# Mutating an antibody Fv against immunity protein 51

The starting design was an antibody Fv whose heavy chain (HC) sat on a largely helical stretch of the target, while its light chain (LC) lay over neighbouring loops. The target was immunity protein 51 of a polymorphic toxin system from Actinomycetes. Every structure and binding outcome here was computed, not measured.

Target sequence: MSSSSPYLLVEEPTFVARFLLDPADSEESVANVDAFVDLPDASCWVLTIFTVDEVRRLLGVWRETGEVANGSYFYGVDAVIVPAPGIAVMTAAIRELVRSGDITSAGIRSEGSF

Starting design: VH: EVQLVESGGGLVQPGKSLKLSCEASGFTFSSYAMHWVRQAPGRGLESVAYISGSGRDIKYADAVKGRFTVSRDNAKNLLFLQMNILKSEDTAMYYCARGYLELDYWGQGTMVTVSS VL: DIQMTQSPSSLPASLGDRVTINCQASQDLSKYLNWYQQKPGKAPKLLIYYADRLEDGVPSRFSGSGSGRDSSFTISSLESEDIGSYYCQQATTLPVTFGPGTKLEIK

Numbering runs sequentially along each chain and follows no antibody scheme. The HC loops covered the target from V98 to S105, with hydrogen bonds to S100, D102 and T104, while the LC met target P13, P40 and D41. Each step was made on the best design so far, the parent sequence, and compared with it.

Step 1. Variant A to E at HC position 33, scored against the target, showed a large predicted loss in affinity. This CDR-H1 alanine had formed a backbone hydrogen bond with the backbone of target S100, and the variant could not be placed reliably. Such a close approach probably left little room for a long, charged side chain. The mutation was dropped.

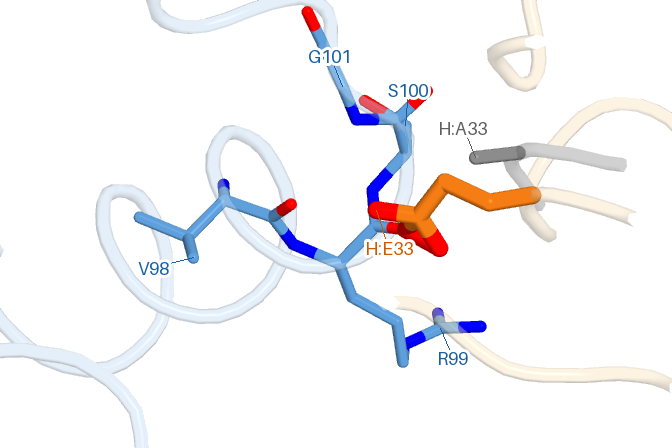
A to E at HC position 33 beside target V98 to G101, with the old side chain gray, the new one orange and target residues blue. Only one of the repeated predictions is pictured each time, with dashes for its possible hydrogen bonds; some don't hold up in repeat predictions, and the text doesn't count them.

Step 2. The variant with G to T at HC position 53 and Y to L at LC position 50 was predicted to lose much of its affinity. HC G53 in CDR-H2 had bonded backbone to backbone with target S100, and LC Y50 in CDR-L2 had rested on target P13. No dependable binding arrangement emerged. Threonine may have crowded the backbone contact, but neither mutation was tested alone, and both were discarded.

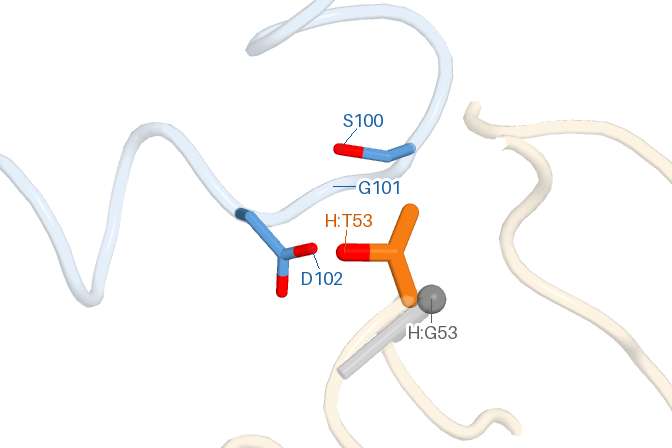
G to T at HC position 53, overlaid on the parent's pose, with target S100, G101 and D102.

Step 3. After Y to R at both HC position 50 and LC position 32, the binder was expected to bind far more loosely. HC Y50 had only grazed target S100 and G101, whereas LC Y32 had lain against target P40. The variant's placement was uncertain. Aromatic rings pair well with proline, so losing that pairing may have mattered, as may the added positive charge. The parent sequence stood.

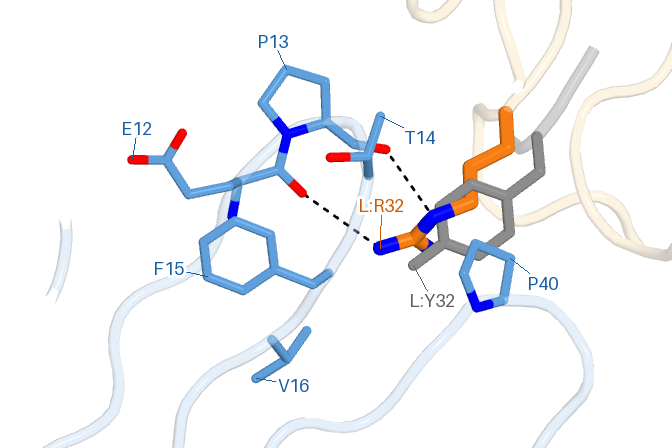
Y to R at LC position 32, with target E12 to V16 and P40.

Step 4. Variant A to P at LC position 91 gave a large computed loss in affinity. The CDR-L3 alanine had hardly reached target P40, and the variant found no convincing fit. Proline restricts the backbone and removes its amide hydrogen, which may have disturbed neighbouring LC T92 and its hold on target P40 and D41. Alanine stayed.

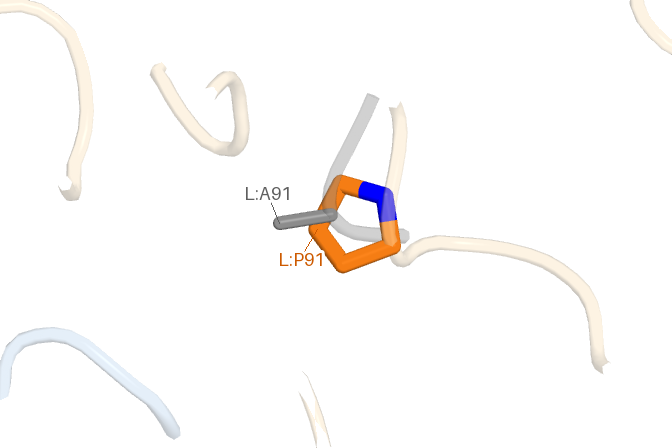
A to P at LC position 91, with no target residue near enough to be drawn.

Step 5. The variant with S to D at HC position 52 and S to K at HC position 54 was predicted to lose affinity sharply. Both CDR-H2 serines had hydrogen-bonded to target D102, and HC S52 had also pressed against target G101. The new complex was poorly defined. Small hydroxyls suit a carboxylate, whereas aspartate could repel it and lysine might overreach it. Neither mutation was kept.

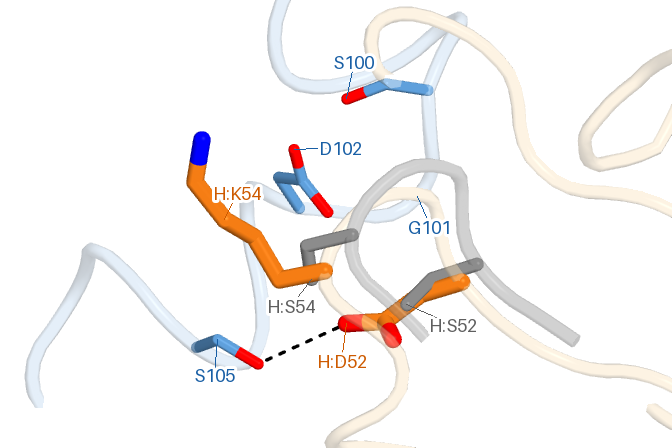
S to D at HC position 52 and S to K at HC position 54, with target S100, G101, D102 and S105.

Step 6. After Y to N at LC position 49, the binder was modelled as binding more loosely. This framework tyrosine had leaned on target P13, while asparagine made no lasting contact with the target. The shorter, polar side chain presumably could not cover the proline ring, and tyrosine was retained.

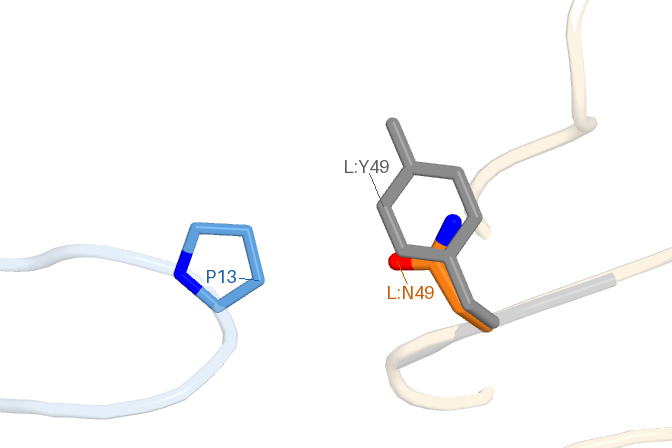
Y to N at LC position 49, with target P13.

Step 7. Variant S to Q at HC position 52 with A to V at LC position 91 showed a large predicted drop in affinity. The serine had engaged target G101 and D102, and the alanine had brushed target P40. Both replacements were bulkier, so crowding was plausible, but without a trustworthy pose the cause remained open. The parent sequence was unchanged.

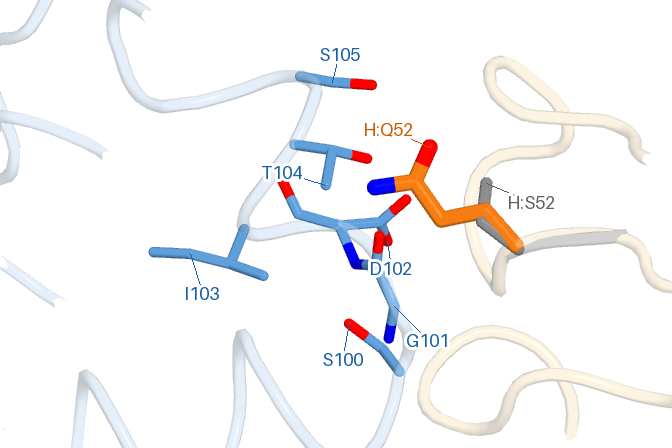
S to Q at HC position 52, overlaid on the parent's pose, with target S100 to S105.

Step 8. The variant with Y to F at HC position 100 and Y to I at LC position 50 was predicted to gain affinity. In CDR-H3, HC Y100 had covered target V98, R99 and G101. Phenylalanine kept V98 and G101 and traded R99 for L39, perhaps because a ring without a hydroxyl suited this nonpolar patch. LC I50 still met target P13, and LC T92 exchanged its backbone hydrogen bond to target D41 for packing. The two mutations could not be credited separately, and both entered the parent sequence.

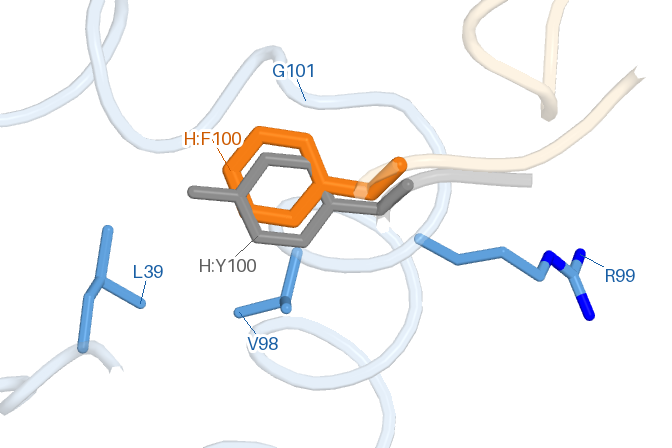
Y to F at HC position 100, with target L39, V98, R99 and G101.

Step 9. After S to N at HC position 31, the binder was expected to bind tighter. Old and new residues at this CDR-H1 position made the same backbone hydrogen bond with target S100, and LC T92 stopped packing against target D41. These contacts did not explain the gain. The mutation was carried forward.

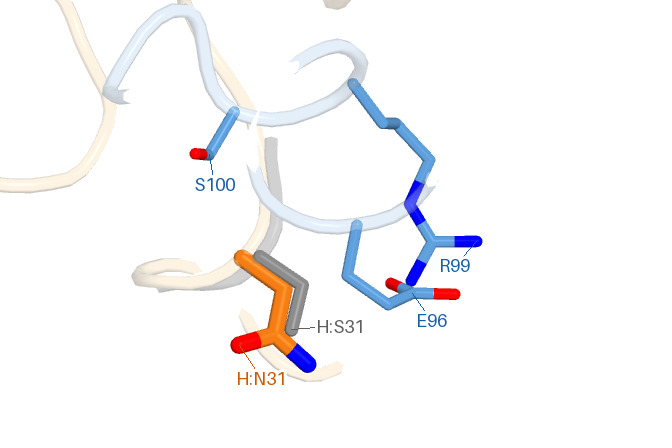
S to N at HC position 31, with target E96, R99 and S100.

Step 10. Variant R to K at HC position 56 with L to P at LC position 94 gave a computed gain in affinity. Lysine lay against target S105 as arginine had, and LC position 94 held no steady contact before or after. Nearby, LC T92 regained both its backbone hydrogen bond and its packing with target D41, and LC T93 added a hydrogen bond to the same residue. Proline may have steadied CDR-L3, though its effect was not isolated. Both mutations joined the parent sequence.

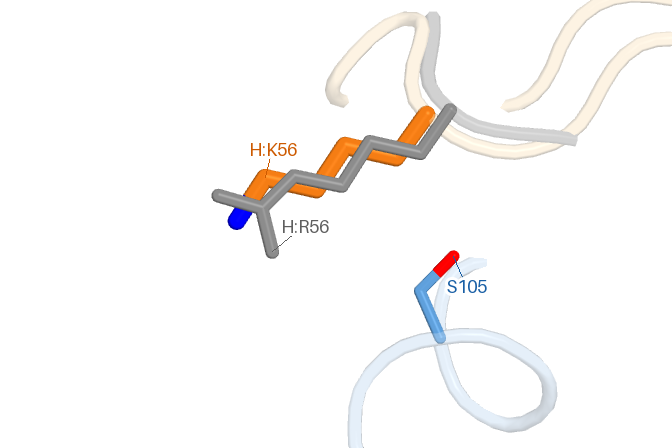
R to K at HC position 56, with target S105.

Step 11. The variant with F to L at HC position 100 and K to Y at LC position 31 was predicted to lose affinity. Leucine kept target G101 but lost V98, and LC Y31 gave up lysine's faint touch on target P13. LC Y32 gained a hydrogen bond to the P13 backbone, but HC A33 lost its bond to target S100 and HC L101 its packing against target P40. The phenyl ring may have helped seat the HC, although the paired mutation left this unproven. Both were dropped.

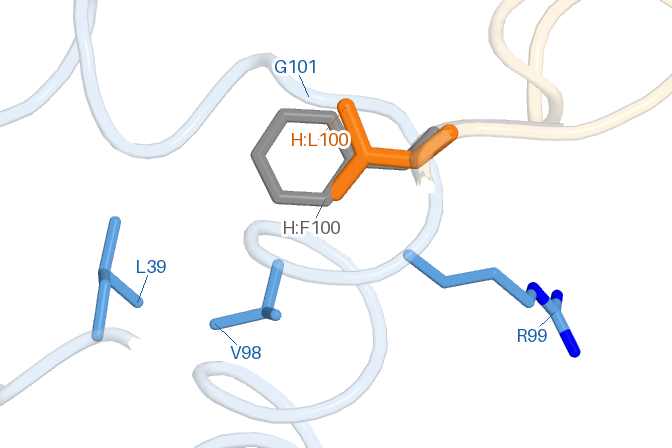
F to L at HC position 100, with target L39, V98, R99 and G101.

Step 12. After A to I at HC position 33, the binder was expected to bind far more weakly. Alanine had allowed a backbone bond to target S100, whereas isoleucine yielded no reliable complex. Since a nonpolar replacement fared like glutamate, size seemed a likelier cause than charge. Alanine remained.

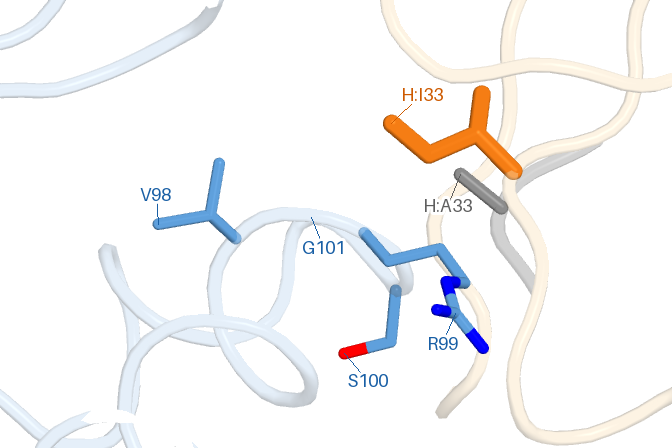
A to I at HC position 33, with target V98 to G101.

Step 13. Variant G to D at HC position 53 showed a large modelled loss in affinity. Glycine had bonded to the backbone of target S100, and the variant could not be positioned with confidence. As with threonine in step 2, a side chain may have crowded or bent the loop, and aspartate might also have repelled target D102. Glycine was kept.

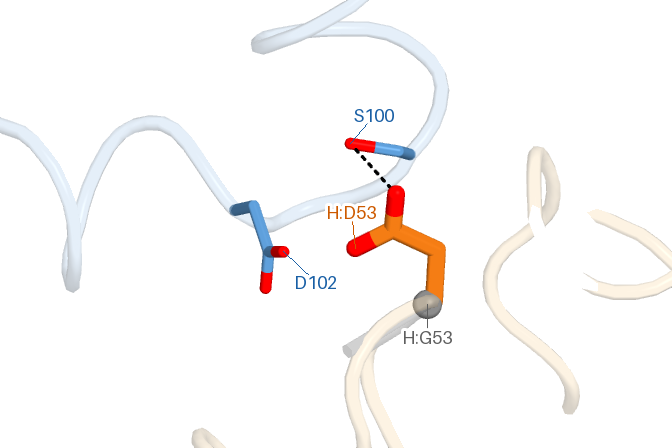
G to D at HC position 53, with target S100 and D102.

Step 14. The variant with A to T at HC position 33 was predicted to lose a great deal of affinity. Threonine hydrogen-bonded to the backbone of target R99, S100 and G101, but alanine's backbone-to-backbone bond with S100 was gone, as was LC T92's packing against target D41. The new bonds apparently did not make up for a disturbed fit, consistent with all the larger residues tried here. The parent sequence stood.

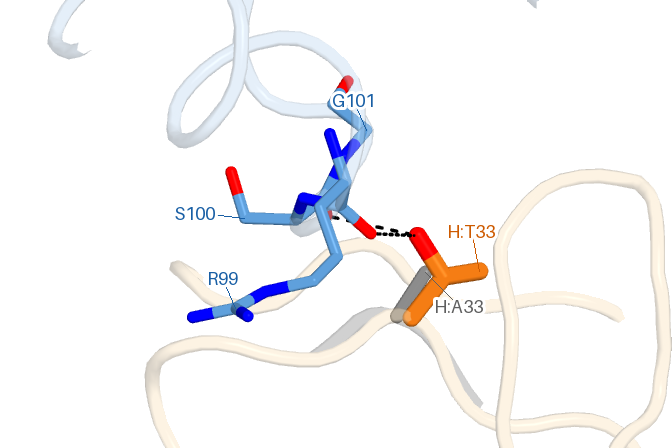
A to T at HC position 33, with target R99, S100 and G101.

Step 15. After Y to R at HC position 50 and S to A at HC position 54, the binder was expected to bind much more loosely. The tyrosine had skimmed target S100 and G101, the serine had bonded to target D102, and the variant had no well-defined pose. Alanine removed a hydroxyl suited to D102, but the arginine had also featured in step 3, so either could have been responsible. Neither was retained.

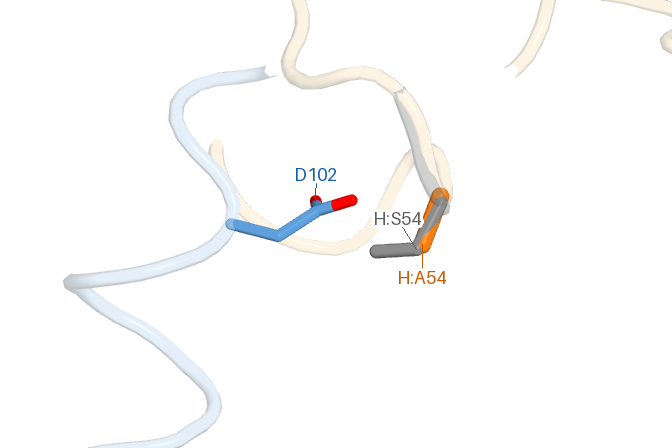
S to A at HC position 54, with target D102.

The best design overall came from step 10 and was predicted to bind far better than the start. It carried HC N31, K56 and F100, together with LC I50 and P94, and its interface was modelled with confidence.

Final design: VH: EVQLVESGGGLVQPGKSLKLSCEASGFTFSNYAMHWVRQAPGRGLESVAYISGSGKDIKYADAVKGRFTVSRDNAKNLLFLQMNILKSEDTAMYYCARGFLELDYWGQGTMVTVSS VL: DIQMTQSPSSLPASLGDRVTINCQASQDLSKYLNWYQQKPGKAPKLLIYIADRLEDGVPSRFSGSGSGRDSSFTISSLESEDIGSYYCQQATTPPVTFGPGTKLEIK

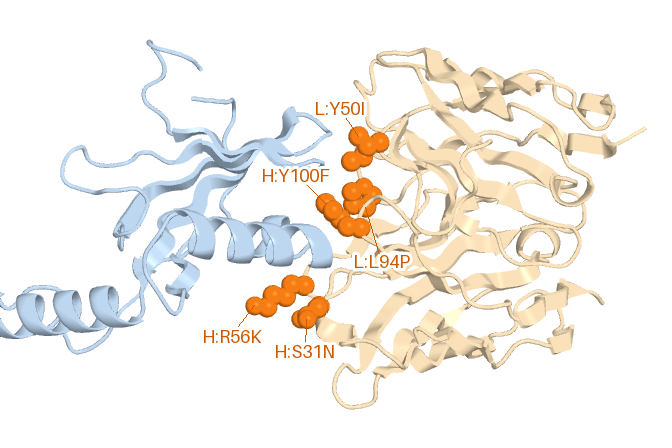
The whole final complex, with the target pale blue, the binder pale orange and side chains that differ from the start as orange spheres.

On the HC, the predictions favored a close backbone approach to target S100, with alanine at position 33 and glycine at 53. The best design also kept serines at 52 and 54 for target D102 and aspartate at 57 for target T104, with lysine at 56 against target S105. A nonpolar aromatic ring at HC position 100 appeared to suit target V98 and G101, and asparagine was preferred to serine at HC position 31 for no evident structural reason.

Around the target's loops, the predictions favored aromatic or aliphatic cover for the prolines: HC L101 and LC Y32 on target P40, and LC I50 on target P13, where LC R53 also packed. Tyrosine was preferred to asparagine at LC position 49. LC T92 and T93 supplied hydrogen bonds to target D41, possibly helped by LC P94. The clearest things to avoid were larger side chains at HC positions 33 and 53 and proline at LC position 91. Replacing the serines at HC positions 52 and 54, or putting arginine at HC position 50 or LC position 32, also looked unfavorable, though that evidence came only from paired mutations.